Side-chain substitutions in a nanobody against a Rhodococcus YbaB/EbfC protein

The target is a YbaB/EbfC DNA-binding family protein from Rhodococcus.

Target sequence: MNSGHQMDLVVERATGMANHLEDALHNLTRARARVTHESGLVSVEVDENGGMSGLWITESIAHVDSRELAAMITATAARAAQMVADRRERILASLQAAFTD

Starting nanobody (VHH), numbered sequentially along the chain: QVQLVESGGGLVQPGGSLRLSCAASGFDIDDYIINWVRQPPGKGLEWVSGIIVAVGLKVYADSVEGRFTIIRDNDKKMVYLQMTSLKTEDTAVYYCAKDYFIPVHGPYPGPRHEGQGTQVTVSS

Predicted structure:
């Protein structure tokens, strides 16, 4: 009788942890960020892995030096990737906290 | 007048290669993104690859990465799509487009500058 109750509690906690893992996975796979460079000339969107999923430029780039434009794209993509990485760390930290307490 | 003219399509066997050409006139390609898009039979437009011409930044759809290469020729105002390891699912009309964006996910939002396209048929 008491061991059956203890088994039910173990199963309930395991089910709750599986639901937390499922929610965390869902949020991690949907993490995206879009960043616009401070000049307004370039925007970059990145996916959950930090890979570029979209890029936009304006008509105003016609007179921008190509090295400067490349630096803008690189910096904007890096900022977007860092935002996704930071969100990923927060989700993982929250999940770890749930398991340690 | 702004024009983009596609050429180089044809009939090839699976595993074959083709090189498509996009000839631009009436504008400076260095000011824009050039996208390759395709329309498979009975389907909507699908983005394939894009280049920011001024910097040579090239992006590819997952379905073609490692098989297709976008190339620019600064002297001739030309952009090419080198296709290798062709599959039957690559069968489509291919277009090049002058854009301000590269849409890596989702459908291509429709042609604003339409050429006739060039037919690629991959069949055994």
């Amino acid at each position: 009788m008491n061991s059956g109750h203890q088994m039910d509690l173990v199963v309930e906690r395991a089910t709750g942890m599986a639901n937390h893992l499922e929610d965390a996975l869902h949020n991690l796979t949907r993490a995206r960020a879009r960043v616009t460079h401070e000049s307004g000339l370039v925007s970059v969107e990145v996916d959950e892995n930090g890979g570029m999923s979209g890029l936009w430029i304006t008509e105003s780039i016609a007179h921008v030096d190509s090295r400067e434009l490349a630096a803008m794209i690189t910096a904007t993509a890096a900022r977007a990737a860092q935002m996704v990485a930071d969100r990923r760390e927060r989700i993982l930290a929250s999940l770890q906290a749930a398991f340690t307490d | 007048q702004v024009q983009l003219v596609e050429s180089g399509g044809g009939l090839v066997q699976p595993g074959g290669s083709l090189r498509l050409s996009c000839a631009a006139s009436g504008f400076d390609i260095d000011d824009y993104i050039i996208n390759w898009v395709r329309q498979p039979p009975g389907k909507g437009l699908e983005w394939v690859s894009g280049i920011i011409v001024a910097v040579g930044l090239k992006v590819y759809a997952d379905s073609v990465e490692g098989r297709f290469t976008i190339i620019r020729d600064n002297d001739k105002k030309m952009v090419y799509l080198q296709m290798t390891s062709l599959k039957t699912e690559d069968t489509a009309v291919y277009y090049c487009a002058k854009d301000y964006f590269i849409p890596v996910h989702g459908p291509y939002p429709g042609p604003r500058h339409e050429g006739q396209g060039t037919q690629v048929t991959v069949s055994s």

All structures and binding effects described here are computed predictions, not measurements.

What happens when the starting binder takes the substitution P103N? The variant is computed to be favorable and becomes the template, the design on which further substitutions are made. Pro103 only grazes the target's Ser53, while Asn103 brushes Ser53, Gly54 and Trp56. Its neighbors in the binder, Ile102 and Val104, form backbone hydrogen bonds with this target strand. Proline restricts backbone geometry, so the gain may come more from letting the segment settle against the strand than from those faint contacts.

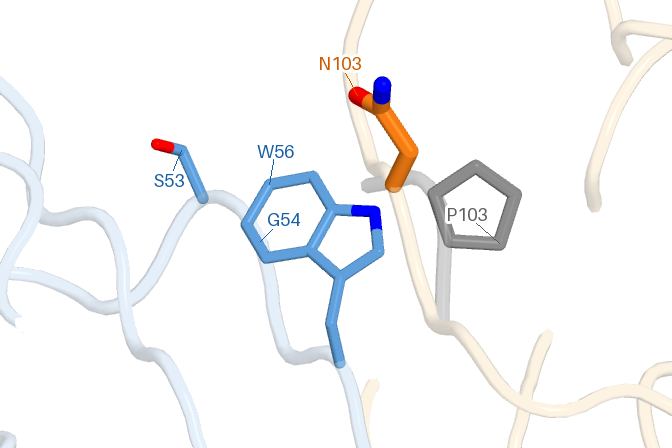
P103N, with the old side chain in gray, the new one in orange, and target residues Ser53, Gly54 and Trp56 in blue. Each close-up shows one of several predicted models, with close polar atoms joined by dashes; the discussion ignores those that don't recur across predictions.

How does a larger aromatic ring fare, with F101W? This substitution is computed to be unfavorable, so Phe101 stays. Either ring rests against the target's Trp56, but in the variant the binder's Val59 loses contact with target Met52, and its Tyr100 with target Thr58. The bulkier indole may shift the binder enough to loosen the fit elsewhere.

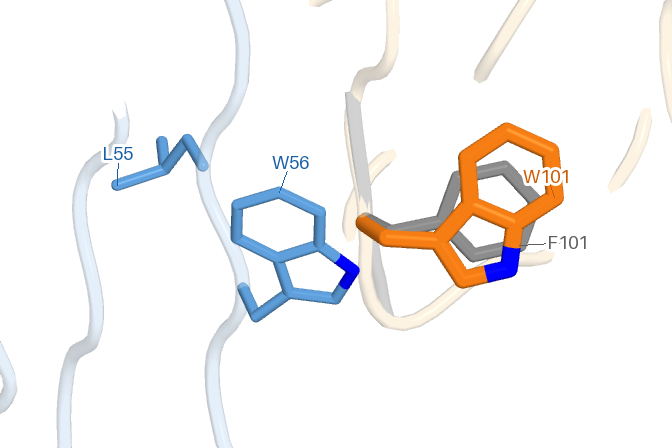
F101W beside the target's Leu55 and Trp56.

What does Y100P do? It is computed to be strongly unfavorable. In the template, Tyr100 makes a backbone hydrogen bond with the target's Ile57, lies against Ile57, Thr58 and Glu59, and also hydrogen-bonds to Glu59. The proline variant cannot be placed reliably on the target, so its contacts are unknown. Proline has neither a backbone NH nor an aromatic ring, and could plausibly disrupt both strand pairing and packing.

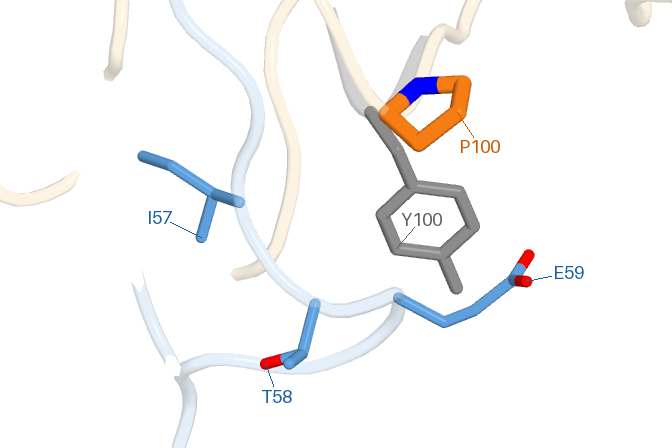
Y100P with the target's Ile57, Thr58 and Glu59.

What if the binder's Val104 is trimmed by V104A? The result is computed to be unfavorable. Alanine keeps both the backbone hydrogen bond and the packing with target Ser53. Elsewhere, the binder's Leu57 and Asn103 gain contacts with target Ile73 and Trp56, respectively, while its Val59 and Tyr100 lose those with Met52 and Thr58. This trade does not clearly explain the result, though valine's greater preference for an extended backbone may contribute.

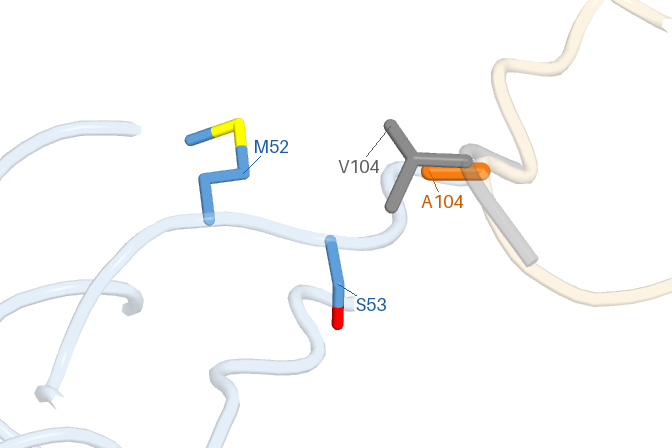
V104A next to target residues Met52 and Ser53.

And if the same side chain grows, with V104L? This too is computed to be unfavorable, and the template keeps Val104. Whereas valine pairs with the target's Ser53, the leucine variant yields no dependable model of the complex. Alanine and leucine both lack valine's branch at the beta carbon, which suggests that shape matters here as well as size.

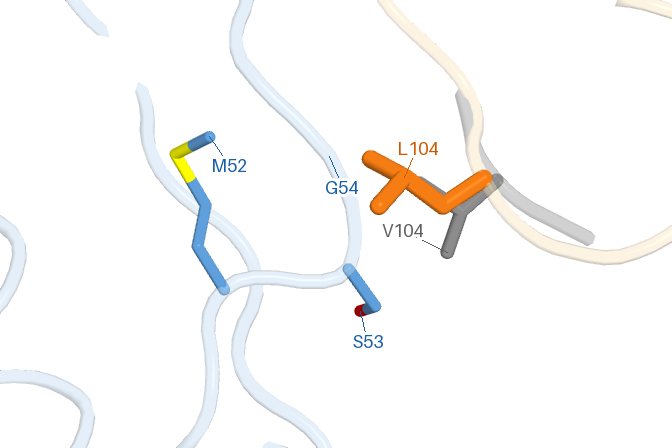
V104L with Met52, Ser53 and Gly54 of the target.

How does the binder respond to A54T, in another of its loops? The substitution is computed to be unfavorable and is not kept. Threonine, like alanine, only skims the target's helical residues Ser66 and Leu69, and the binder's Leu57 gains a contact with target Ile73. These contacts do not account for the loss. Possibly the short side chain brings a hydroxyl near the interface without reaching a partner.

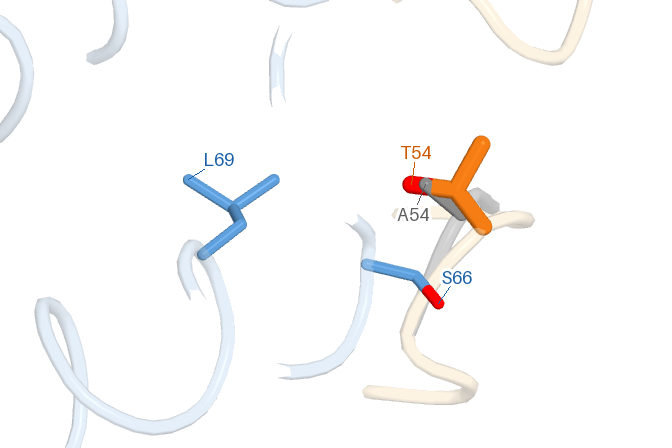
A54T near the target's Ser66 and Leu69.

What comes of placing an acid at binder position 100, with Y100E? The variant is computed to be strongly unfavorable. Tyrosine lies along the target from Ile57 to Glu59, but with glutamate no trustworthy bound arrangement emerges. A likely reason is that the substitution removes the ring's packing surface while bringing a negative charge close to the target's Glu59.

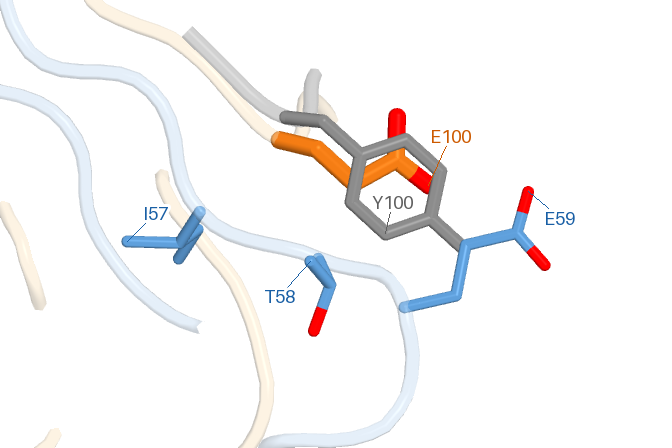
Y100E alongside target residues Ile57, Thr58 and Glu59.

What about a long, basic side chain at binder position 54, with A54K? This is computed to be strongly favorable, and Lys54 joins Asn103 in the template. Where alanine hardly reaches the target's Ser66 and Leu69, lysine packs against both and hydrogen-bonds to the backbone of target Ile61 and Val64. Backbone carbonyls near the end of a helix often lack partners and suit an ammonium group. Lysine probably works because it combines that group with a reach that alanine and threonine lack.

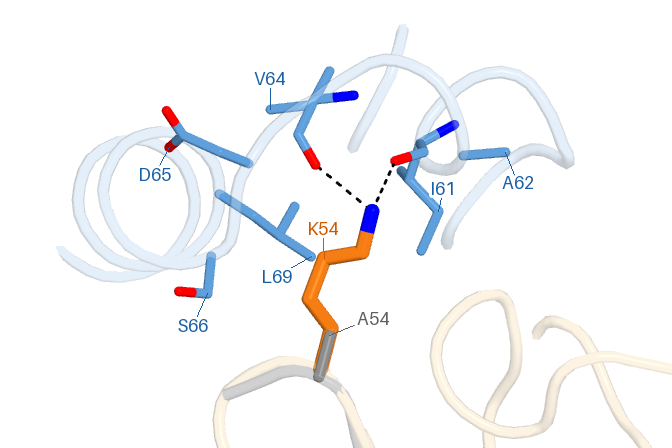
A54K among the target's Ile61, Ala62, Val64, Asp65, Ser66 and Leu69.

How does Y100H compare with this template? It is computed to be roughly neutral, so Tyr100 remains. Histidine preserves the backbone hydrogen bond to target Ile57 and the packing against Ile57 and Glu59, giving up only Thr58. Set beside proline and glutamate, this suggests that the position needs a flat ring on a backbone able to pair, and that the tyrosine hydroxyl is dispensable.

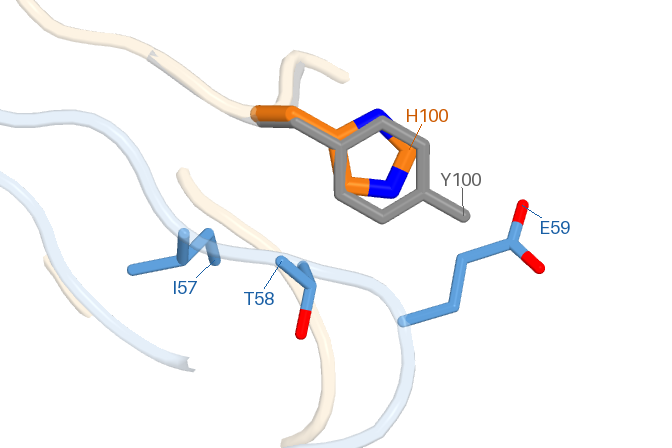
Y100H shown with Ile57, Thr58 and Glu59 of the target.

What is the effect of Y32Q, at a different binder tyrosine? The exchange is computed to be unfavorable, and Tyr32 is retained. Both side chains make only glancing contact with the target's Ile57, so the interface offers no clear explanation. The ring may instead help support the binder's own loops.

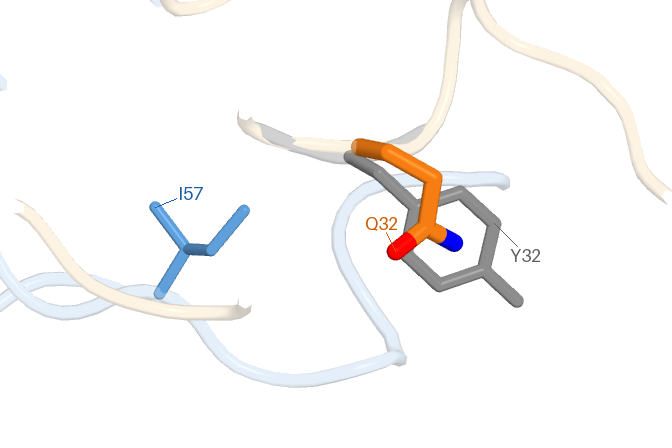
Y32Q near the target's Ile57.

Does removing a negative charge with D30N matter? The variant is computed to be about neutral and is not carried forward. Aspartate and asparagine alike just brush the target's Ile61. Binder position 30 appears to sit at the rim, where its charge has little influence.

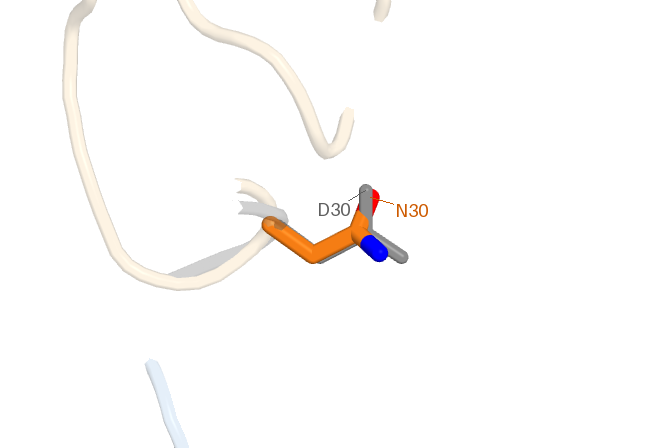
D30N, with no target residue close enough to be drawn.

What if the neighboring acid is lengthened by D31E? This is also computed to be essentially neutral, leaving Asp31 in place. Either residue sits against the target's Ala62. A methyl group offers an acid no polar partner, so the extra reach presumably finds little to use.

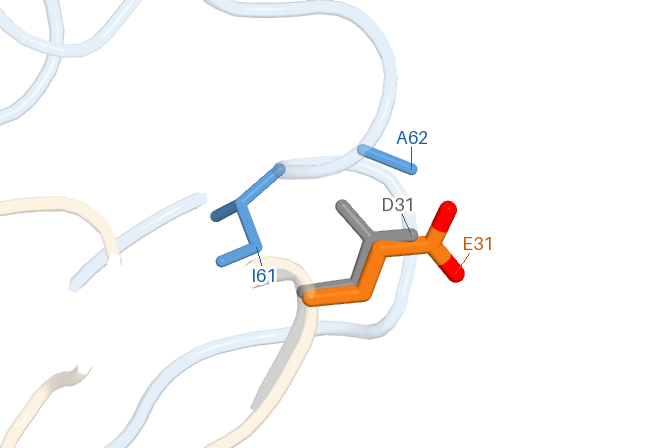
D31E beside target residues Ile61 and Ala62.

What does one more carbon do in V55I? It is computed to make little difference, and the binder keeps Val55. Valine and isoleucine both nestle against Ser66, Leu69 and Ala70 on a target helix. The patch seems to accept either branched hydrophobic residue, with the larger one adding no new partner.

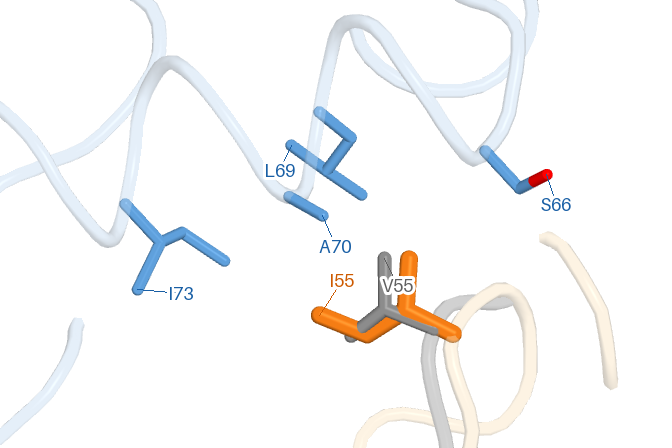
V55I with the target's Ser66, Leu69, Ala70 and Ile73.

How does I52L fare, moving a branch without changing size? The substitution is computed to be favorable, and Leu52 enters the template. The binder's Ile52 contacts target Leu55, whereas leucine reaches both Leu55 and Ile57. In addition, the binder's Ile33 now meets target Leu55, and its Lys54 gains a hydrogen bond to the backbone of target Ala62. Branching farther from the backbone seems to fit this hydrophobic patch better and let nearby residues settle in.

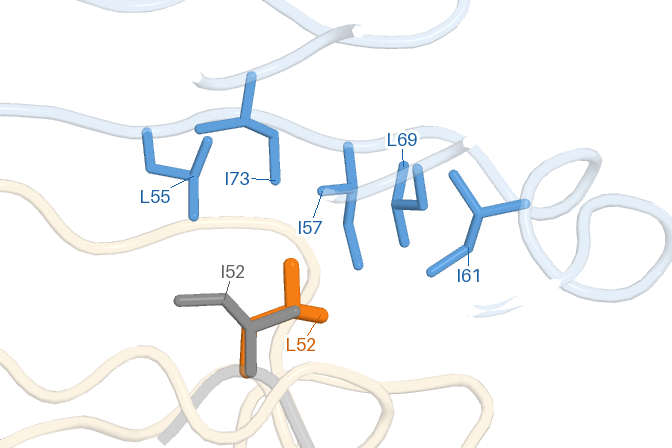
I52L among target residues Leu55, Ile57, Ile61, Leu69 and Ile73.

What follows from H105R? The variant is computed to be close to neutral, so His105 stays. Histidine lies against the target's Arg32 and Ser53, while arginine gives up that packing and puts its positive charge near Arg32. These contacts would suggest a penalty and do not explain why none appears. Perhaps solvent screens the charges at this edge of the site.

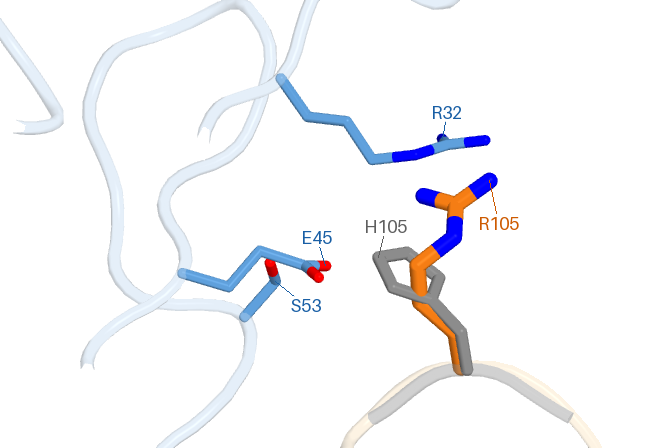
H105R with the target's Arg32, Glu45 and Ser53.

How does the binder take to I33E? The substitution is computed to be strongly unfavorable, and Ile33 is kept. Isoleucine presses against the target's Leu55 and Ile57, while the glutamate variant has no reliably predicted position on the target. Burying a carboxylate against those hydrocarbon side chains would strip it of water without supplying a partner, which probably explains the loss.

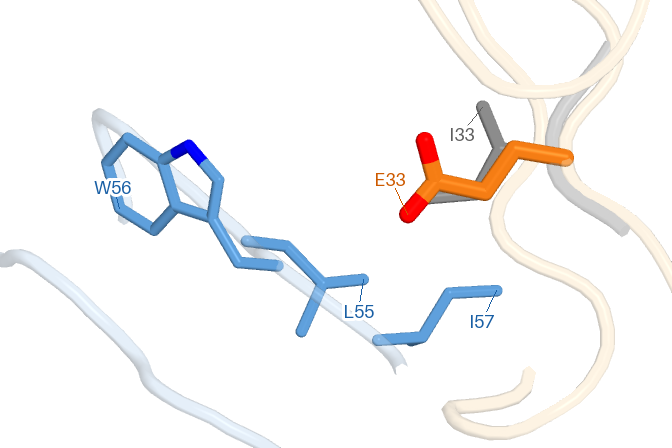
I33E, with the variant laid onto the template's pose, beside the target's Leu55, Trp56 and Ile57.

The best design overall carries P103N, A54K and I52L. Together they are computed to be strongly favorable relative to the start, and the interface is predicted with confidence.

Final sequence: QVQLVESGGGLVQPGGSLRLSCAASGFDIDDYIINWVRQPPGKGLEWVSGILVKVGLKVYADSVEGRFTIIRDNDKKMVYLQMTSLKTEDTAVYYCAKDYFINVHGPYPGPRHEGQGTQVTVSS

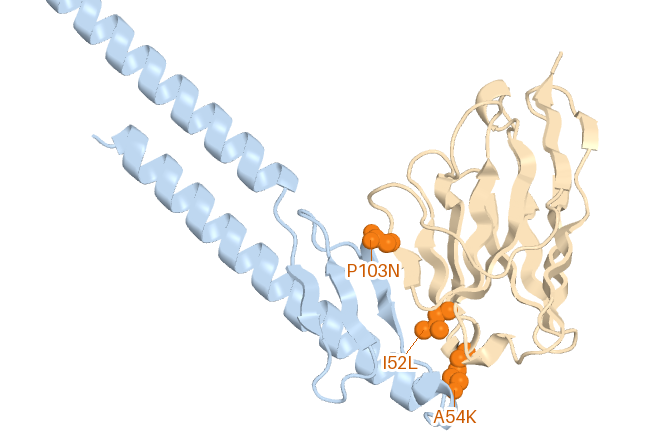
The whole final complex, with the target in pale blue, the binder in pale orange, and side chains that differ from the start as orange spheres.

What, then, does this target want from a binder? The predictions favor an extended segment whose backbone pairs with the target strand, joining binder Tyr100, Ile102 and Val104 to target Ile57, Leu55 and Ser53, respectively. Along that segment they favor tyrosine or histidine at 100 and valine at 104, with phenylalanine at 101 and asparagine at 103 both against the target's Trp56.

They also favor hydrophobic cover for the target's Leu55 and Ile57, supplied by binder Ile33 and Leu52. The target helix takes valine or isoleucine at binder position 55, and the binder's Leu57 rests on target Met52 and Ile73. The largest predicted gain comes from lysine at binder position 54, long enough to cross target Ser66 and Leu69 and hydrogen-bond to the backbone of Ile61, Ala62 and Val64.

Binder positions 30, 31 and 105 tolerate the substitutions tried. The predictions weigh most heavily against glutamate at 33 or 100 and proline at 100. They also disfavor proline at 103, tryptophan at 101, alanine or leucine at 104, a short side chain such as alanine or threonine at 54, and glutamine in place of Tyr32.